# Substitutions in a minibinder against a ricin B lectin domain-containing protein

The target is a ricin B lectin domain-containing protein from Gammaproteobacteria: MFHKMIIAIALFGSAQALSQPTSPQYLQLKDRLDRPSDGYCLDVVGSGKHIRLDMPLTAHNCKGPQVYADEVVQYRSDQSLYFPAYDGCVTAMGINDKALSGNALMLKPCGVEQPFLNAKKFQKFEFNTKGQVKLVGSQLCLVSGAESHTTYSLAHRWRSLFLLPCAEAKIEHSVWSLVPAGYNK

The starting binder is a 71-residue miniprotein: DDEEEEVDRLAKKVKEKGTSKIAEDLLKSIKRILNDDEEVDEDEKPPIERLRKMLLKQLIKFLKIELKEEE

Structure prediction before any mutation:
């Protein structure tokens, strides 16, 4: 009776595919800009005990060689950009059911209504054919700012992060990909 | 032209006009940011200061839209 072997193989295959741990990923700007060795990644401000979940998200030099939780993101099947370390979703700012050009992005609880931010509505993103990250239901794309800034540490640079109309966004500031976390890979 | 002076003006308008719950919530968020004196890591201080300013400006703009001073 090979029915149970076929079922067991299919179940193992499905279970392995569904339960397999994924390598941690960063959302990296495809153009390295002024950081040829590490480029820029979607980033939650701070780290460890100094994480600032109440601040806008930024584009920060991609952190390595180890994995830094403040840049680890998952693009989920519900189109969310999820930060597992903080149980939060990338959320466009908006008012009156509209996300606005030039507005920042925040990390907010996934699927939870935020009255004036409409966070439940503004947490879905899709990659368009150019590789830009577009807010679903809009023509707005995720953009890294043109100016880079240092902190007090000369090793770190960051750029603002905001939405612009996809047609107005420069490719070098708006094309992203999910890459393995860390830079030794 | 001071942002705090502009917030005081908008707060009076919210109080006098019996405006929406959204306007009240926006004003509350704005005042929380203006009064935030939480200590931050020295390496994060310049980004935090710039990001706080950006957030404040965006919330003030949202409040003006809700109060119909802007589109």

The binder lays its helix 3 across target strands and loops. The helix begins near target V45, Y152 and W158, passes target M55 and P56, and continues to target M93, I95 and the loop spanning L100 to A104. Binder helix 2 reaches target F116, and a binder loop approaches target R52 and D54.

All structures and outcomes here come from computation, and none has been measured. Each variant is made from the incumbent, the best design so far, and compared with it.

## 1. How does Q58F, in helix 3, fare?

Prediction: It ranks worse. Binder Q58 hydrogen-bonds to the backbone of target G102 and A104 and rests against target N103. Phenylalanine cannot form those bonds, which may be why the variant has no reliable binding pose.

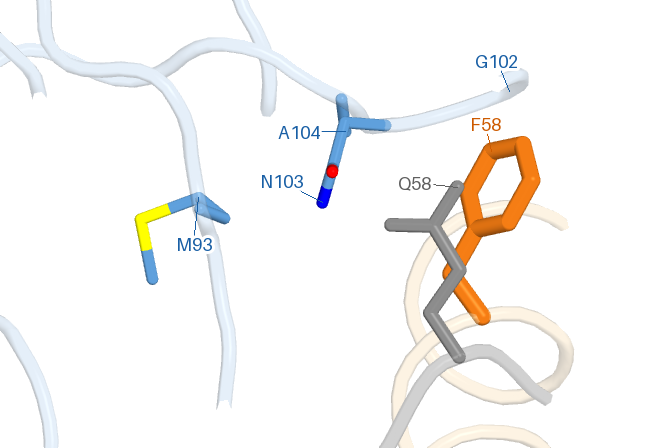
Q58F near target G102, N103 and A104, with the old side chain gray, the new one orange and target residues blue. Dashes in these pictures mark polar contacts in a single prediction; the text counts only contacts that most of the models share.

## 2. What does L51F do in the middle of the interface?

Prediction: The variant is predicted to bind worse. Binder L51 nestles among target V45, M55, P56, T58 and W158. With phenylalanine the binder cannot be placed with confidence, suggesting that this hydrophobic pocket is too snug for a rigid ring.

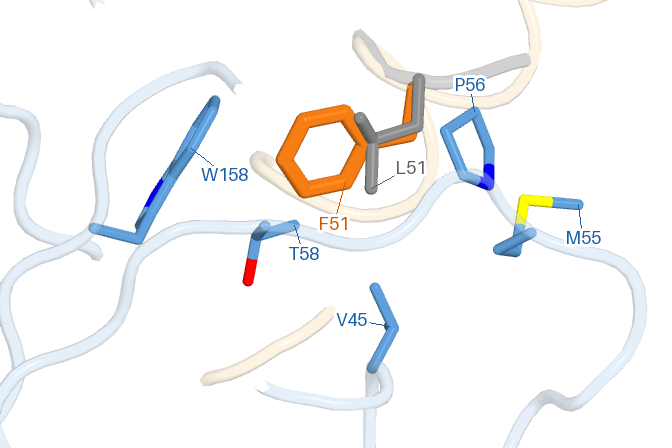
L51F among target V45, M55, P56, T58 and W158.

## 3. What happens with L55R, one helical turn along?

Prediction: This ranks worse. Binder L55 lies against target M93 and M106. Arginine keeps only the M106 contact and brings its positive charge near target K108, while binder Q58 loses its bond to target A104. Poorer packing and repulsion could both contribute.

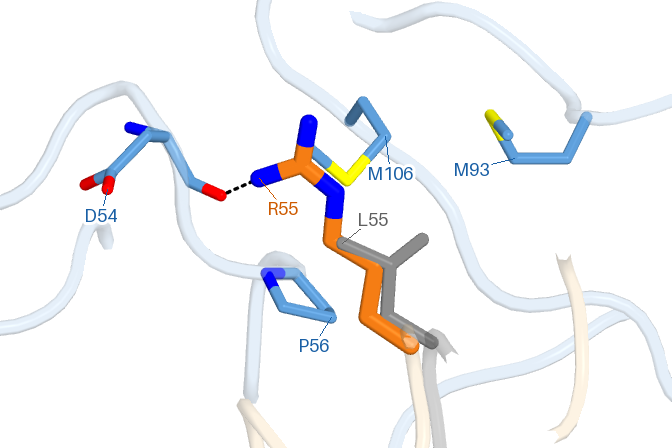
L55R near target P56, M93 and M106.

## 4. And the opposite charge, L55E?

Prediction: Glutamate ranks worse too. Its pose is uncertain, so no new contacts can be described. Since both charges fare worse than leucine, the target methionines probably prefer a nonpolar neighbour.

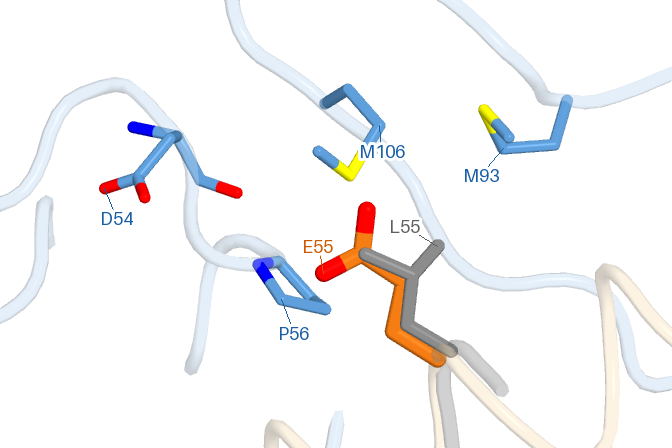
L55E near target D54, M93 and M106.

## 5. What is the effect of Q58W?

Prediction: Q58W is predicted to bind worse, and no dependable pose emerges. Like phenylalanine, tryptophan replaces a slender amide with a bulky ring, likely a poor partner for the backbone of target G102 and A104.

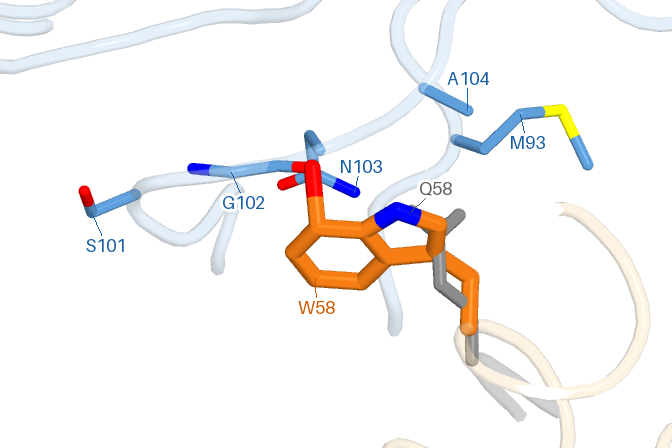
Q58W beside target G102, N103 and A104.

## 6. How does Q58N compare?

Prediction: It ranks better and becomes the incumbent. Asparagine gives up the bond to target G102 but keeps the bond to the target A104 backbone and the contact with target N103. Binder M54 also shifts from target P56 to A104. The shorter amide may let the helix sit more comfortably against this loop.

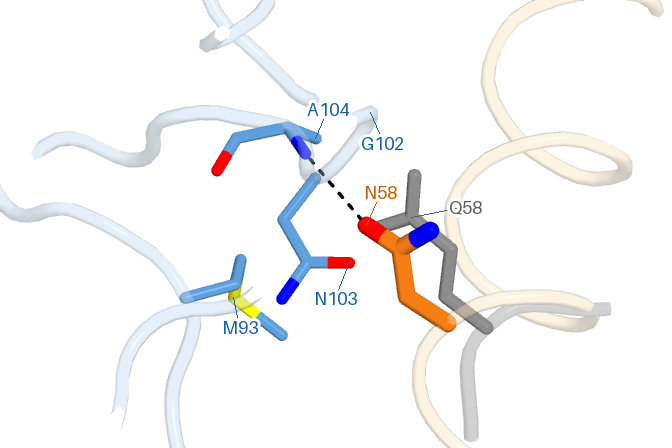
Q58N beside target G102, N103 and A104.

## 7. What comes of L59A/F62Y, both in helix 3?

Prediction: The pair ranks far worse. In the incumbent, binder L59 touches target M93, and binder F62 covers target M93, G94, I95, L100 and N103. The variant has no trustworthy pose. Alanine removes hydrophobic bulk and tyrosine adds a hydroxyl at a largely nonpolar patch; either could be responsible.

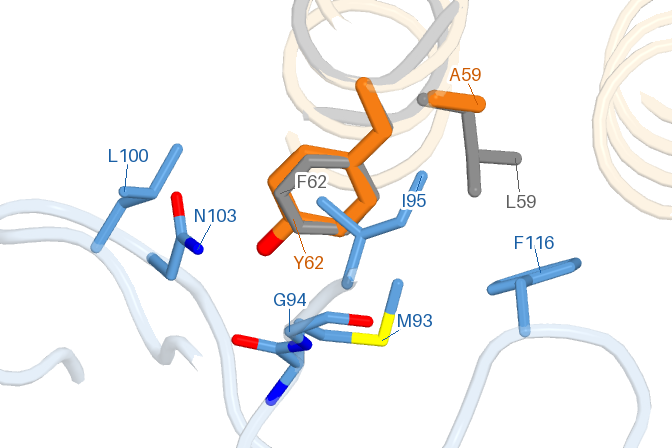
L59A/F62Y laid onto the earlier design's pose, near target M93, I95, L100 and F116.

## 8. What does K61F do at the interface's edge?

Prediction: Predicted binding is far worse. Binder K61 only grazes target L100, yet with phenylalanine the binding pose becomes uncertain. So light a contact does not explain so large a drop.

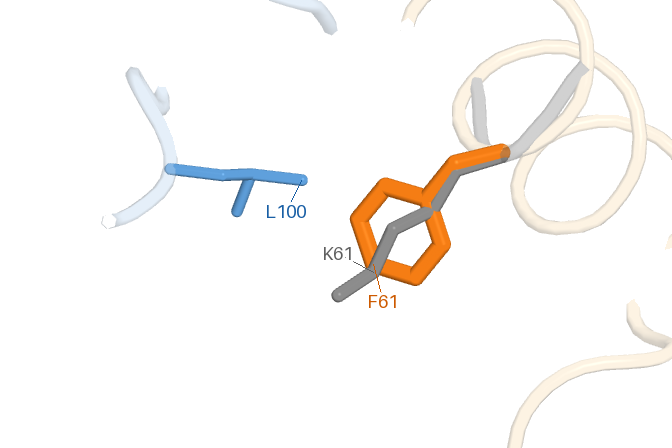
K61F laid onto the earlier design's pose, beside target L100.

## 9. How does D36E, in a binder loop, turn out?

Prediction: It ranks worse. Binder D36 forms a salt bridge with target R52 while sitting near the like-charged target D54. The longer glutamate loses the bridge but stays near D54, possibly leaving the repulsion uncompensated. Farther away, binder L55 parts from target M106, and binder N58 stops packing against target N103.

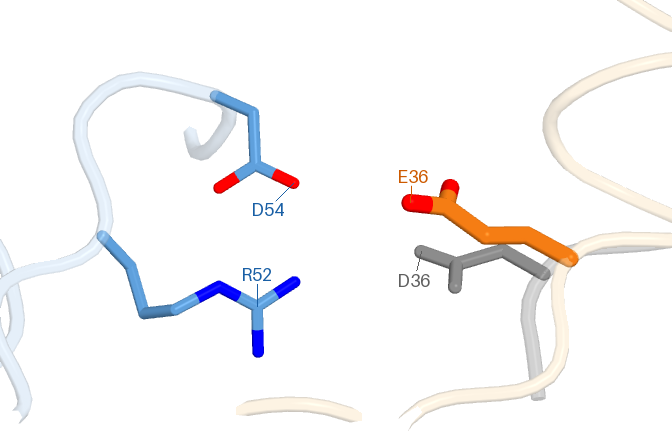
D36E near target R52 and D54.

## 10. What follows from F62T?

Prediction: F62T ranks far worse, with no credible pose. Threonine is small and polar, and probably cannot replace the ring's coverage of the patch around target M93, I95 and L100.

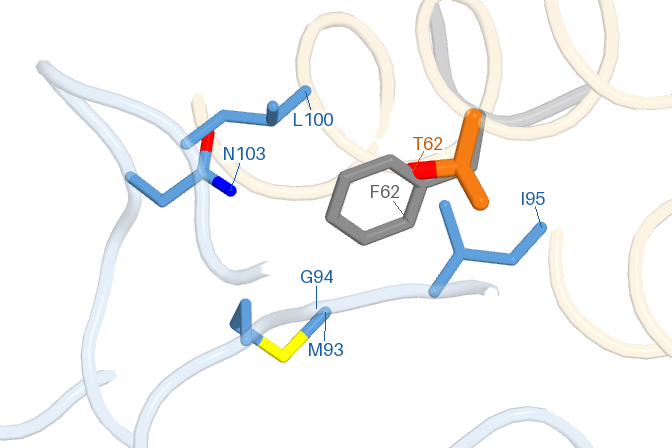
F62T laid onto the earlier design's pose, near target M93, I95 and L100.

## 11. What about V40S/F62I, in a loop and helix 3?

Prediction: This variant is predicted to bind better and takes over as incumbent, keeping N58. Binder V40 brushes target R52, whereas serine has no lasting target contact. Isoleucine retains target M93, G94 and I95, trading L100 and N103 for F116. Binder I65 now meets target L100 and binder M54 reaches target S160, though binder R50 loses a hydrogen bond to target H149. The patch evidently accepts an aliphatic side chain, but neither substitution can be credited alone.

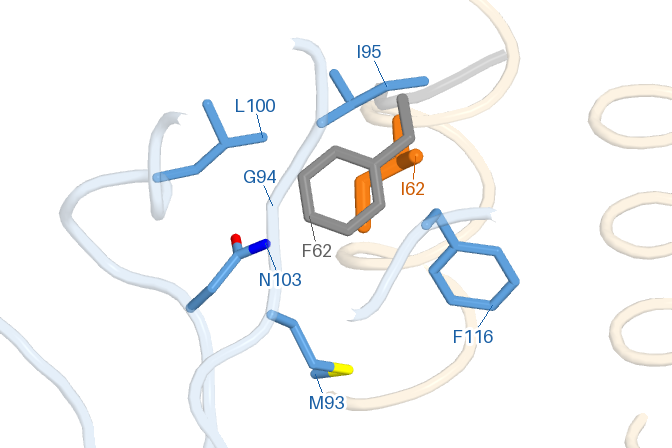
F62I near target M93, G94, I95 and F116.

## 12. What does D25A do in helix 2?

Prediction: The ranking is about the same, so the incumbent stays. Binder D25 touches target P115, and alanine touches both P115 and F116. Binder K45 also meets target Y152. The added contacts bring no clear benefit, and the acid appears dispensable.

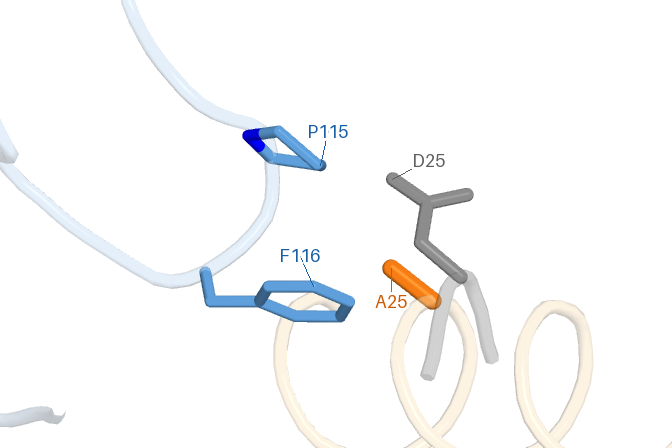
D25A beside target P115 and F116.

## 13. How does L59Y fare?

Prediction: It is predicted to bind far worse. Binder L59 now rests on target F116; tyrosine exchanges that contact for a hydrogen bond to the target M93 backbone. Binder D25, R50 and M54 lose their packing on target P115, H149 and F162, respectively. These scattered losses suggest that the ring shifts the binder, at a cost the new bond cannot repay.

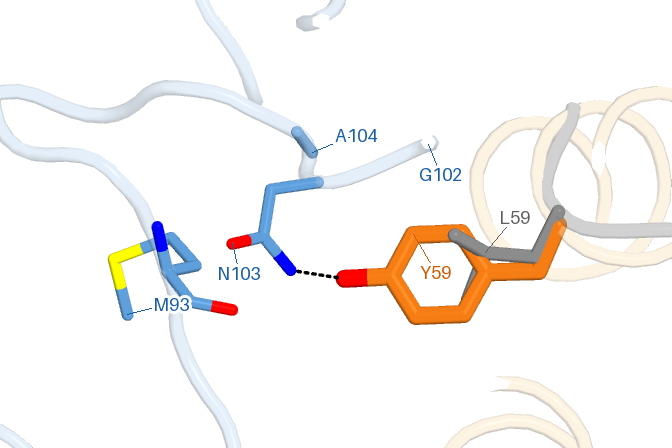
L59Y near target M93, N103 and A104, with the old binder laid onto the new pose.

## 14. What is the result of I48V/I62M, both in helix 3?

Prediction: The pair ranks about level with the incumbent and is not kept. Valine holds onto target M55 but loses isoleucine's contact with target R52. Methionine covers target M93, G94, I95 and F116, just as binder I62 does. Binder P47 and R50 slip off target T151 and H149. Both positions seem to tolerate similar hydrophobic residues, although opposing effects could cancel.

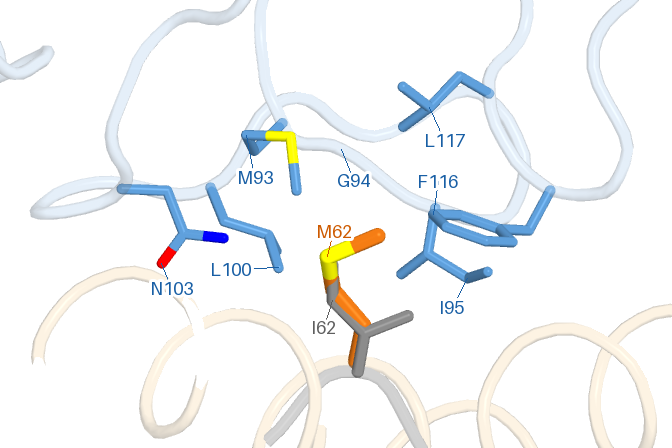
I62M near target M93, G94, I95 and F116.

## 15. What happens with D36S?

Prediction: The ranking is essentially unchanged, and the binder keeps D36. Serine makes no persistent target contact, shedding both the salt bridge to target R52 and the repulsion from target D54. These may roughly offset each other, which would fit the poorer result for glutamate, where only the repulsion remains.

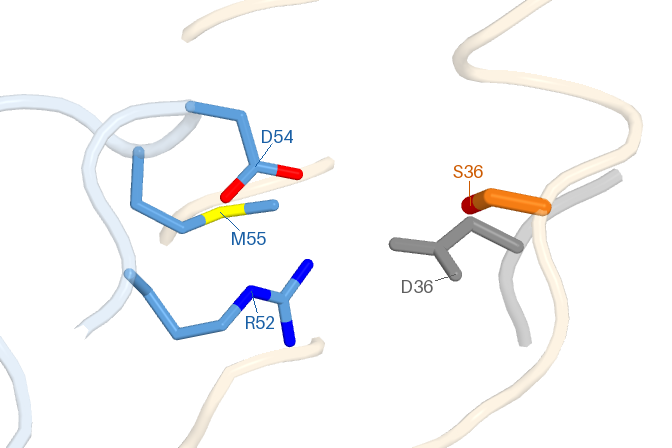
D36S near target R52, D54 and M55.

## 16. What does E44R do near the start of helix 3?

Prediction: The charge reversal ranks far worse. Binder E44 skims target T151, and arginine has only glancing contact with target V45, G46 and Y152. Binder M54 also loses target F162. These modest changes leave the size of the drop unexplained.

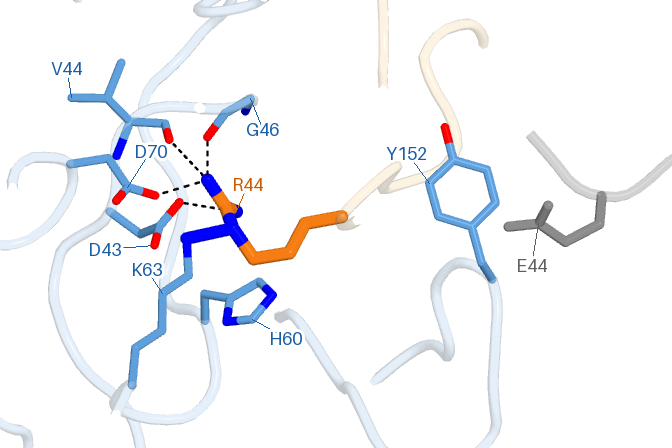
E44R near target G46, H60, K63 and Y152, with the old binder laid onto the new pose.

## 17. How does I22A/N58Q, spanning helices 2 and 3, compare?

Prediction: Together they are predicted to bind far worse. Binder I22 lightly touches target I95, P115 and F116, while alanine settles on P115 alone. Binder N58 hydrogen-bonds to target N103 and the A104 backbone; glutamine bonds to the target G102 and A104 backbone instead. Binder M54 loses target A104 and S160, and binder L51 loses target V45. The result agrees with the earlier preference for asparagine, but I22A may share the blame.

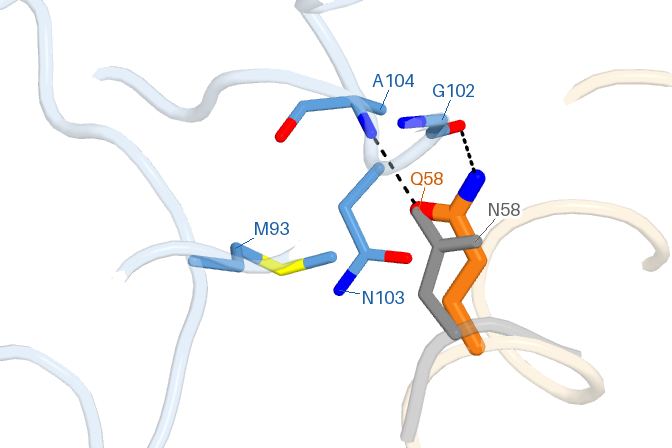
N58Q beside target M93, G102, N103 and A104.

## 18. What is the effect of P47K, early in helix 3?

Prediction: P47K ranks better and becomes the incumbent. Binder P47 lies against target T151 and W158; lysine keeps W158 and exchanges T151 for V45. Binder K61 gains packing on target L100, though binder L51 and M54 lose target V45 and S160, and binder E38 approaches the like-charged target D54. Lysine's long carbon chain may suit this nonpolar surface, and removing proline may relax the helix.

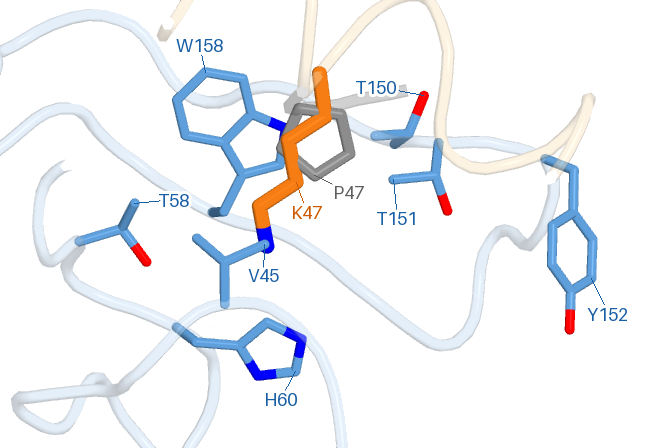
P47K near target V45, T151 and W158.

## What does this target want from a binder?

The best design overall carries V40S/P47K/Q58N/F62I. It ranks far better than the start, and its interface is predicted with confidence.

Its sequence is: DDEEEEVDRLAKKVKEKGTSKIAEDLLKSIKRILNDDEESDEDEKPKIERLRKMLLKNLIKILKIELKEEE

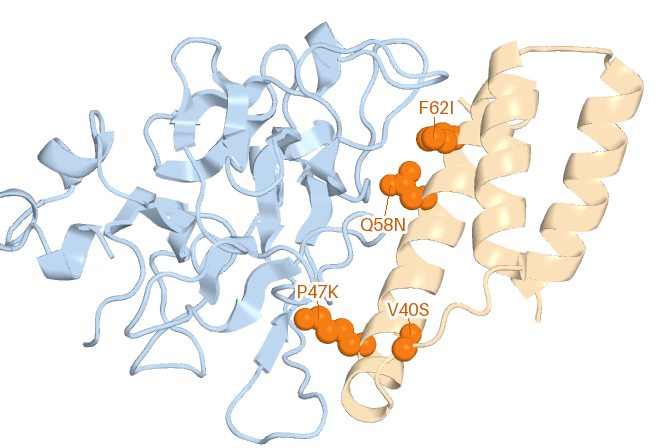
The whole final complex, with the target pale blue, the binder pale orange and side chains that differ from the start as orange spheres.

The predictions favor a helix with a closely fitted, largely aliphatic face. Binder L51 sits among target M55, P56, T58 and W158, binder L55 meets target P56 and M106, and binder L59 rests on target F116. Leucine outranks every replacement tried at these positions. Position 62 suits a sizeable hydrophobic residue against target G94, I95 and F116: isoleucine and methionine both appear in top-ranking variants, each introduced alongside another substitution.

At binder position 58, the predictions favor asparagine, whose short amide bonds to target N103 and the backbone of target M93 and A104. At position 47 they prefer lysine to proline, lying along target V45 and W158. Side chains at binder positions 25 and 36 seem to matter less, with alanine and serine tolerated, respectively.

The computed results argue against aromatic rings at binder positions 51, 58, 59 and 61, either charge at 55, threonine at 62 and glutamate at 36. They also favor keeping binder E44 and K61, where the substitutions tried cost far more than their light contacts would suggest.